# Editing a minibinder against an ArsR family transcriptional regulator from Halonotius roseus

Target sequence: MLIPISSVSRIRVIEAFTRNASRRLSTDDIARLSDTKPSVARSQTQRLSELGIIEAVDGEENTFELNSDDEIGQLLRQLEGVVLKRLLEGEE

Starting binder: MSIFEAAREIFERRLRENPDNPRAGMDAFFLFGYVISRAASNGLGDDDSTRETARRLKEYARRFKEVITDEEESEDVEALEAALDELLERLDA

Structure prediction before any mutation:
Amino acid sequence: MLIPISSVSRIRVIEAFTRNASRRLSTDDIARLSDTKPSVARSQTQRLSELGIIEAVDGEENTFELNSDDEIGQLLRQLEGVVLKRLLEGEE
Amino acid sequence: MSIFEAAREIFERRLRENPDNPRAGMDAFFLFGYVISRAASNGLGDDDSTRETARRLKEYARRFKEVITDEEESEDVEALEAALDELLERLDA
Repeated sequence: MLIPISSVSRIRVIEAFTRNASRRLSTDDIARLSDTKPSVARSQTQRLSELGIIEAVDGEENTFELNSDDEIGQLLRQLEGVVLKRLLEGEE
Repeated sequence: MSIFEAAREIFERRLRENPDNPRAGMDAFFLFGYVISRAASNGLGDDDSTRETARRLKEYARRFKEVITDEEESEDVEALEAALDELLERLDA
């Protein structure tokens, strides 16, 4: 049973990036993936970018990806890798 | 060494480097709350390490509530605190 932390909008945005760590995501993608209003997705994405956790993709409007050079970005990628491994093992 | 320990070290370093800037620590707090919650829900780490980390995060939540002036951020901190309480209850069951 999952811990009920997903009610926190900020956490849902963070989760969208970590569960899609290898992808480039627009703010529209984030709103859809996190089930948040577009304005919330934009503001939370901006805060994560200001912290250096995500970075804008050159040449793509309103599109972001996890910053592989940031220690928190690296931690989130590591966490998702371990979680995915556990889920795949649990399905078989 | 564990992902819990790595997350806690980053969080506590951000607090030490910014003692008069609760904003920088608060954003990191939400990130580490996410890490702990997701890791615990997927059976990562041992119960004692998870419990200790959850207790420390609750203490930081109390500290942040003393300085938060934004209603939305206060609600987010309270929601995360409630999630940590549920985690601790499950570990004690």

Binding was never measured; every structure and outcome here is a computed prediction.

1. When Arg13→Ala, Asp27→Met, Leu44→His and Glu73→Gln are introduced together into the starting binder, our first parent, predicted binding weakens. The variant has no reliable placement. In the parent, Arg13 pairs with target Glu71, Asp27 and Glu73 with target Arg10 and Arg47, and Leu44 rests on target Val82 and Arg86. Losing those charges could be costly, but no edit can be singled out.

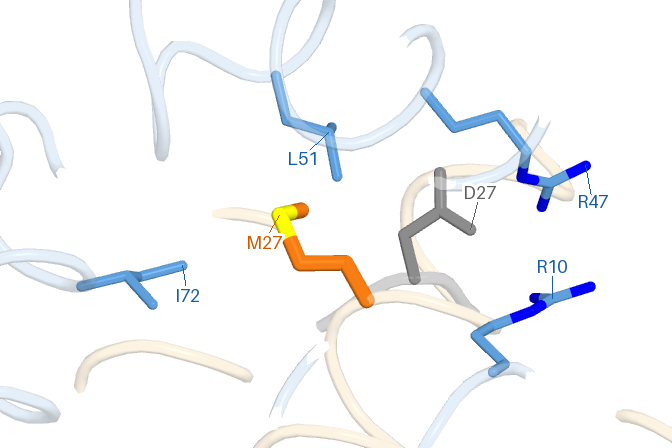
Asp27→Met overlaid on the parent's pose, with the old side chain gray, the new one orange, and target Arg10, Arg47, Leu51 and Ile72 blue. Throughout, dashed lines are the polar contacts of just the one model drawn; the text counts only contacts that most of the models share.

2. The Asn42→Trp variant seems, in the model, to bind about as strongly as the parent, which stays. This helix 2 position keeps touching target Val83 and now reaches target Leu87. Losses elsewhere, including binder Gly43's backbone hydrogen bond to target Arg86, may offset the added surface.

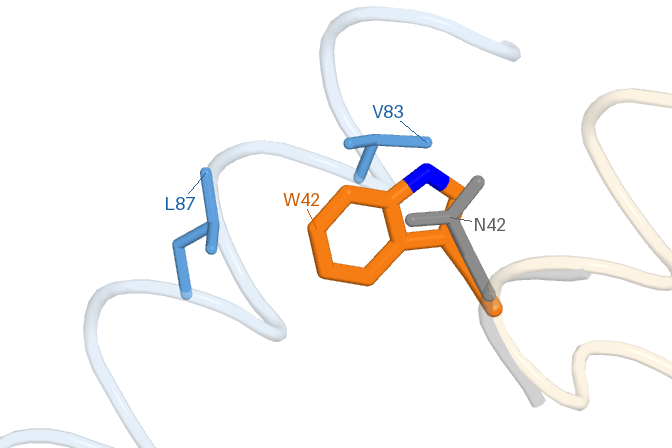
Asn42→Trp with target Val83 and Leu87.

3. For Ile10→Arg, predicted binding is lower. Ile10, on helix 1, lies against target Glu71 and Ile72. Arginine might look a natural partner for the glutamate, but the complex becomes uncertain, perhaps because the side chain is too long here.

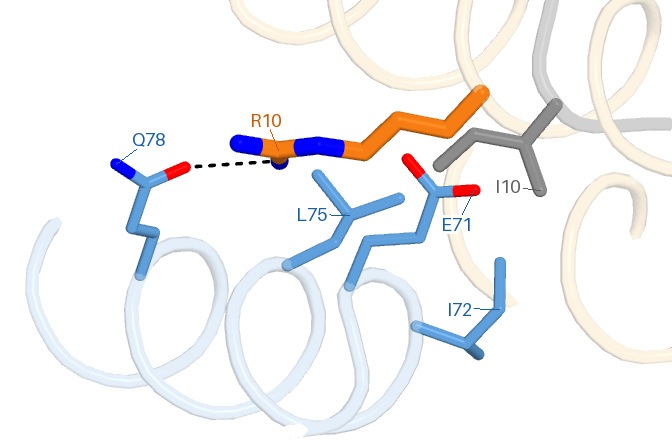
Ile10→Arg with target Glu71, Ile72, Leu75 and Gln78.

4. When Ile10→Asn, Ser37→Val, Thr53→Ile and Leu80→Ile enter together, predicted binding improves, and this becomes the parent. Asn10 still touches target Ile72 and now hydrogen-bonds to target Glu71. Val37 offers target Ile3 and Ile5 a nonpolar surface in place of a hydroxyl. Ile80, on helix 4, keeps target Ile5 and adds target Ile11, while position 53 makes no lasting contact either way. The credit belongs to the group.

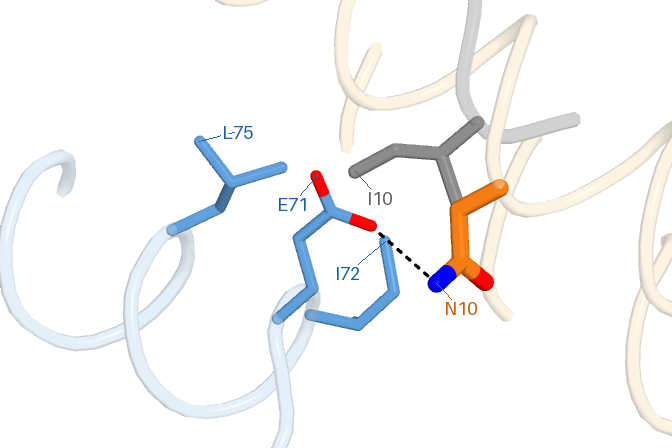
Ile10→Asn with target Glu71, Ile72 and Leu75.

5. The Leu87→Met variant is predicted to bind less strongly than the parent. Leu87, on helix 4, sits against target Ile3, and methionine does not hold that contact. The more flexible chain probably covers the target's N-terminal segment less well.

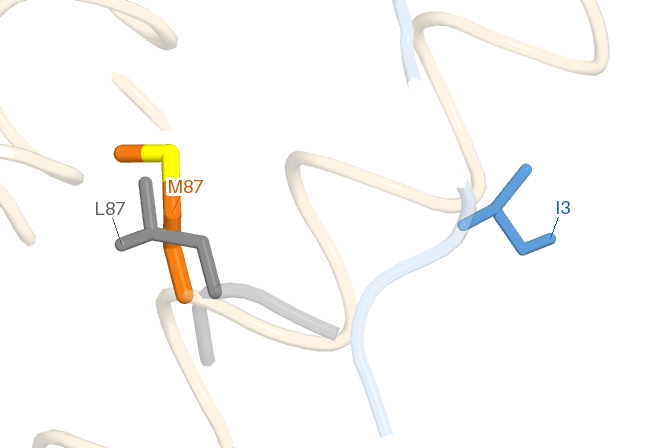
Leu87→Met with target Ile3.

6. For Ile3→Ser, modelled binding is lower, and the docking becomes unreliable. In this parent, binder Ile3 only grazes target Leu75, so that contact explains little. Serine may also support helix 1 less well.

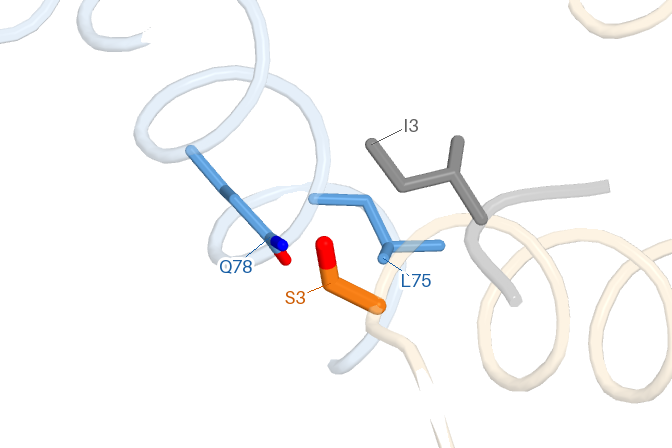
Ile3→Ser overlaid on the parent's pose, with target Leu75 and Gln78.

7. When Gly45→Arg is introduced, predicted binding weakens and no dependable pose emerges. Gly45 has no persistent target contact, so the interface offers no explanation. The loop after helix 2 may need backbone angles that glycine adopts most easily.

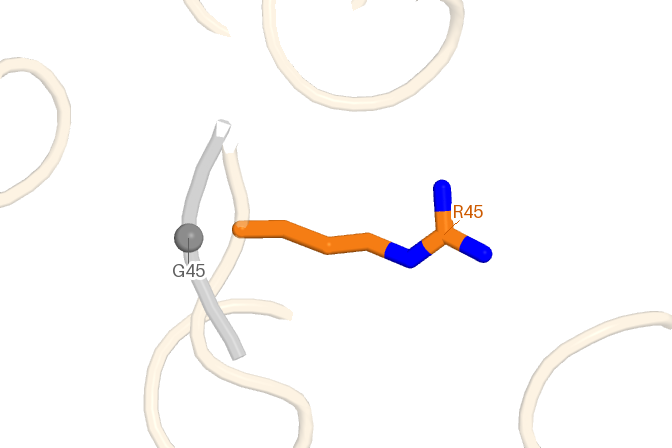
Gly45→Arg, with no target residue near enough to draw.

8. The Val35→Pro variant appears, by prediction, to bind far less strongly than the parent, with no settled placement. Val35 only brushes target Leu76 and Leu79, but it lies within helix 2. Proline lacks the amide hydrogen a helix needs and probably distorts this central binding element.

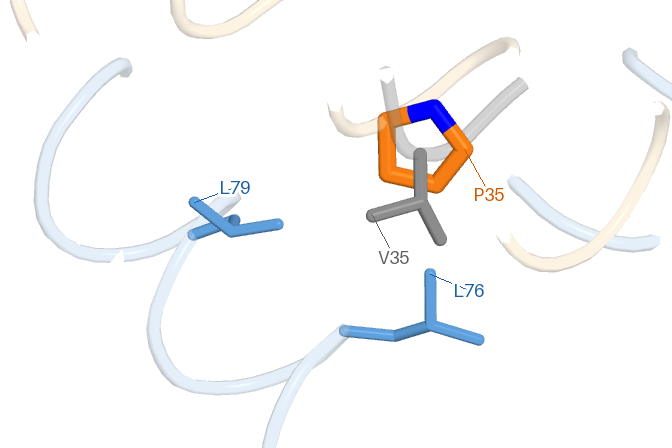
Val35→Pro with target Leu76 and Leu79.

9. For Ala39→Val, computed binding is much lower, and the pose is uncertain. Ala39 just reaches target Leu79. A β-branched side chain may crowd this spot or strain helix 2.

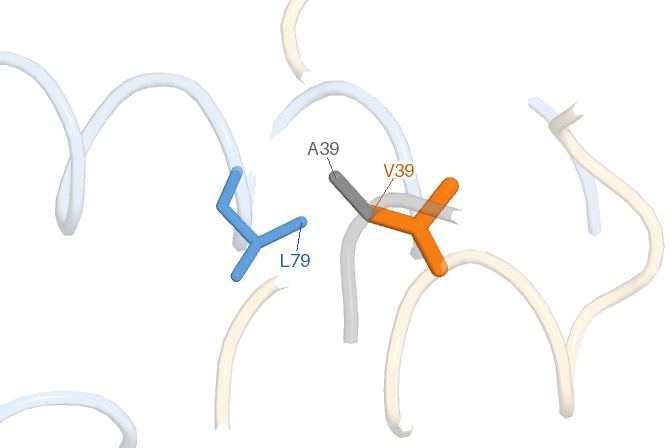
Ala39→Val with target Leu79.

10. When Arg23→Gln, Leu31→Ala, Leu44→Arg and Arg90→Lys are combined, predicted binding weakens sharply and the model cannot place the binder with confidence. In the parent, Arg23 lies against target Arg47, Leu31 against target Ile14, Ile53 and Ile72, and Leu44 against target Val82; Arg90 skims target Leu2 and Ile3. Lost hydrophobic packing at 31 and 44 is a plausible cause, though not an isolated one.

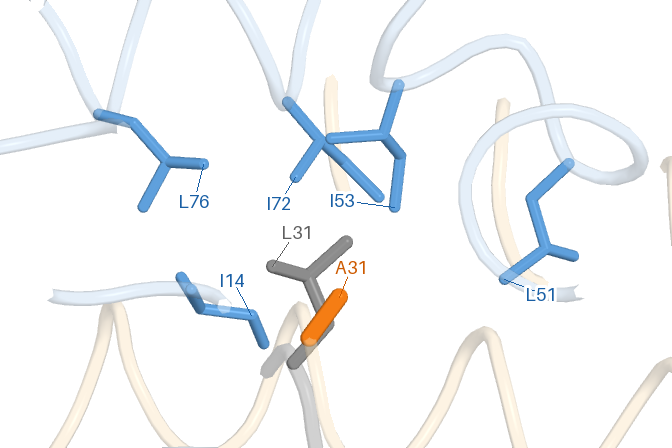
Leu31→Ala with target Ile14, Leu51, Ile53, Ile72 and Leu76.

11. The Val37→Ser variant is expected to bind far less strongly than the parent and has no trustworthy pose. This reverses one edit from round 4 on its own, showing that the parent depends on the valine. Target Ile3 and Ile5 presumably suit its methyl groups better than a hydroxyl.

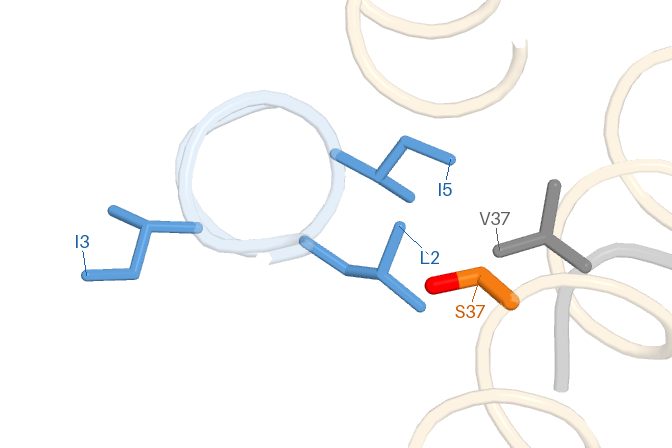
Val37→Ser with target Leu2, Ile3 and Ile5.

12. For Arg38→Thr, predicted binding is higher, and the variant becomes the parent. Threonine gives up arginine's salt bridge to target Glu15 but stays against target Leu79. Further along helix 2, Asn42 gains target Val82, while binder Asp27 loses its pairing with target Arg10. A compact residue may let the helix settle better, outweighing the lost ion pairs.

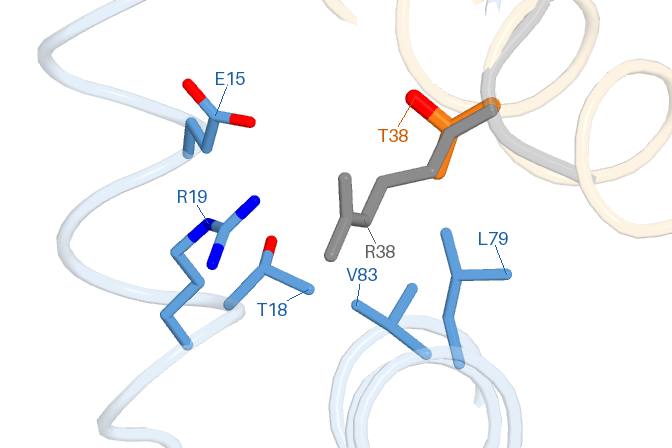
Arg38→Thr with target Glu15, Thr18, Arg19, Leu79 and Val83.

13. When Asp76→Glu is introduced, modelled binding weakens. Both acids, on helix 4, touch target Val8 and pair with target Arg10. Binder Asp27 and Glu73 even gain salt bridges, although binder Glu86 loses target Ile3. The contacts do not really explain the decline; the shorter acid may simply fit better.

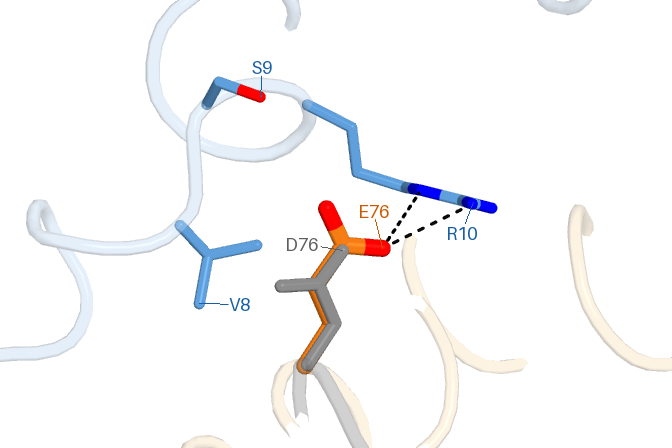
Asp76→Glu with target Val8, Ser9 and Arg10.

14. The Arg14→Phe variant seems, in the prediction, to bind less strongly than the parent. Arg14, on helix 1, hydrogen-bonds to the backbone of target Leu51 and pairs with target Asp70. Phenylalanine can do neither and merely leans on that leucine, apparently a poor exchange.

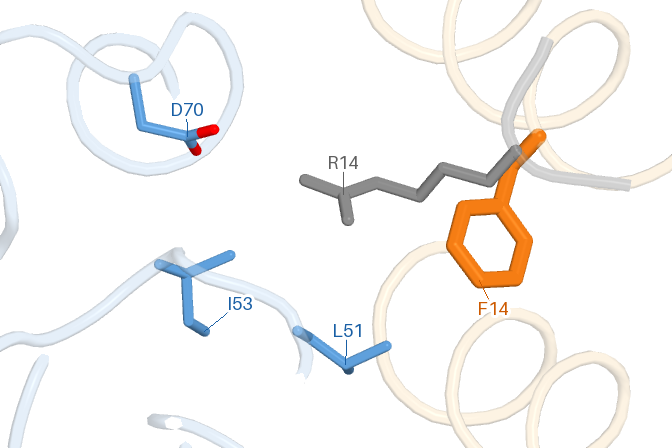
Arg14→Phe with target Leu51, Ile53 and Asp70.

15. For Arg23→Tyr, computed binding is lower. Arg23, on helix 2, sits near target Arg10 and Arg47, so removing its charge might seem helpful. But it also packs against that Arg47, whereas tyrosine makes no stable contact. The packing may be worth more than the repulsion costs.

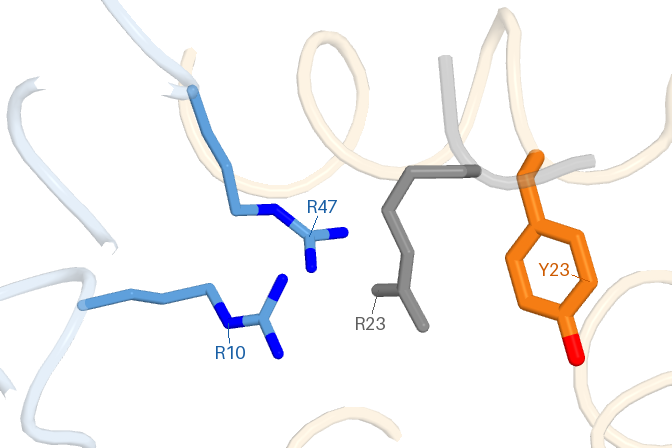
Arg23→Tyr with target Arg10 and Arg47.

16. When Arg90→Tyr is introduced, predicted binding is essentially unchanged, and the parent stays. Near the end of helix 4, Arg90 hydrogen-bonds to the backbone of target Leu2 and touches target Ile3. Tyrosine rests on target Met1 instead, seemingly an even trade at the interface's edge.

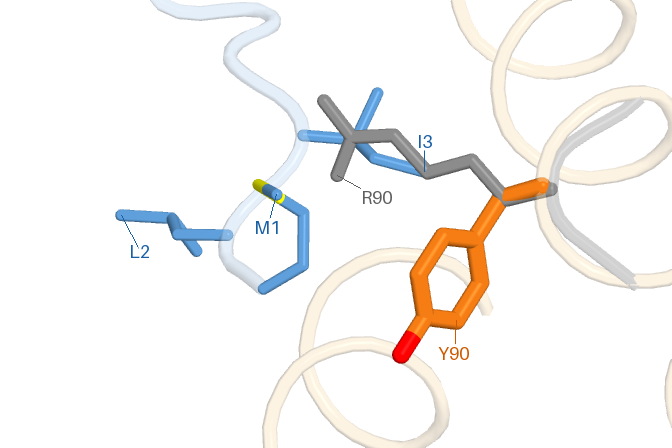
Arg90→Tyr with target Met1, Leu2 and Ile3.

17. The Leu31→Val variant is predicted to bind more strongly than the parent, and replaces it. Valine keeps target Ile14 and Ile53 but no longer reaches target Ile72, while binder Glu73 gains a salt bridge to target Arg47. A smaller side chain that is still hydrophobic may seat helix 2 more comfortably.

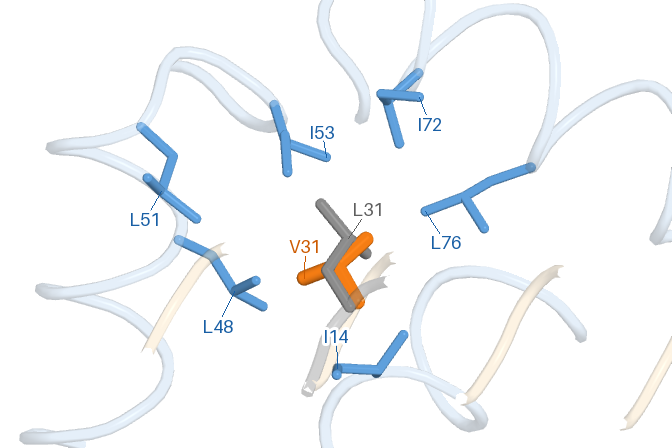
Leu31→Val with target Ile14, Leu48, Leu51, Ile53, Ile72 and Leu76.

18. For Val35→Trp, Ala39→Leu, Ala83→Lys and Glu86→Arg together, predicted binding is much lower, with no reliable docking. In the parent, Val35 lies against target Leu79 and Ala39 grazes it, while Ala83 and Glu86 skim the target's N-terminal segment. Crowding around that leucine would agree with round 9, but any of these edits could contribute.

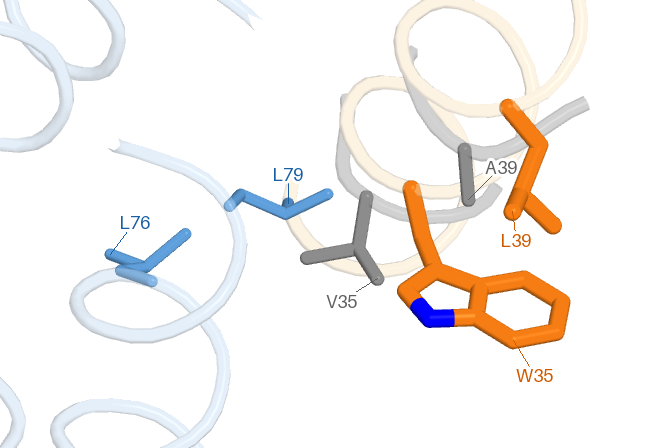
Val35→Trp and Ala39→Leu overlaid on the parent's pose, with target Leu76 and Leu79.

19. When Arg14→Leu, Ala24→Asn, Asp27→Glu and Ser41→Glu are combined, predicted binding holds steady, and the parent is kept. Leu14 trades arginine's polar contacts for packing on target Ile72 as well as Leu51. Asn24 adds a hydrogen bond to target Glu50. Glu27 reaches target Leu48 but loses the salt bridge to target Arg47, and position 41 remains marginal. Gains and losses may cancel, so this does not show that replacing Arg14 is harmless.

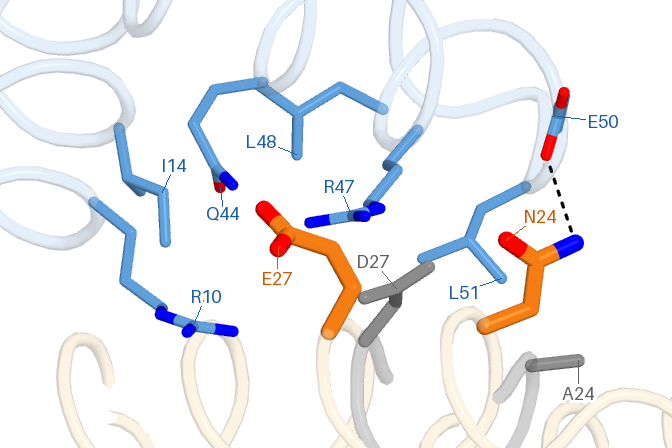
Asp27→Glu and Ala24→Asn with target Arg10, Arg47, Leu48, Glu50 and Leu51.

The best design comes from round 17 and carries Ile10→Asn, Leu31→Val, Ser37→Val, Arg38→Thr, Thr53→Ile and Leu80→Ile. Its interface is confidently modelled, and it is predicted to bind far better than the starting binder.

Final binder: MSIFEAARENFERRLRENPDNPRAGMDAFFVFGYVIVTAASNGLGDDDSTREIARRLKEYARRFKEVITDEEESEDVEAIEAALDELLERLDA

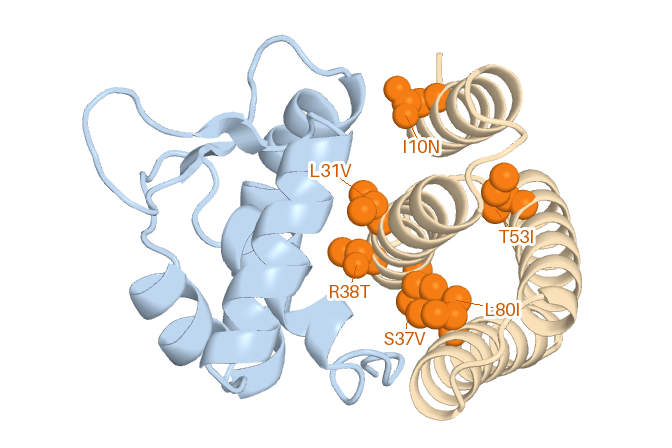
The whole final complex, with the target pale blue, the binder pale orange and side chains that differ from the start as orange spheres.

For this target, the predictions favor an intact helix 2 with compact side chains: Val31 against target Ile14 and Ile53, and Val35, Thr38 and Ala39 around target Leu79. Binder Phe30 and Tyr34, never varied, cover target Ile11 and its surroundings. Target Ile3 and Ile5 call for branched hydrophobic partners, supplied by binder Val37, Ile80 and Leu87.

Around this core, the favored design sets binder Asp27, Glu73 and Asp76 against target Arg10 and Arg47, with binder Arg23 packed alongside. On helix 1, Asn10 and Arg13 meet target Glu71, and Arg14 engages target Asp70 and the Leu51 backbone. Binder positions 42 and 90 tolerate aromatics without gain.

The predictions argue against proline within helix 2, added bulk at 39, serine at 3 or 37, arginine at 10 or 45, methionine at 87, a longer acid at 76, and aromatics at 14 or 23. Fit appears to matter more than added contacts, since both single edits that improved predicted binding shortened a side chain and gave up an interaction.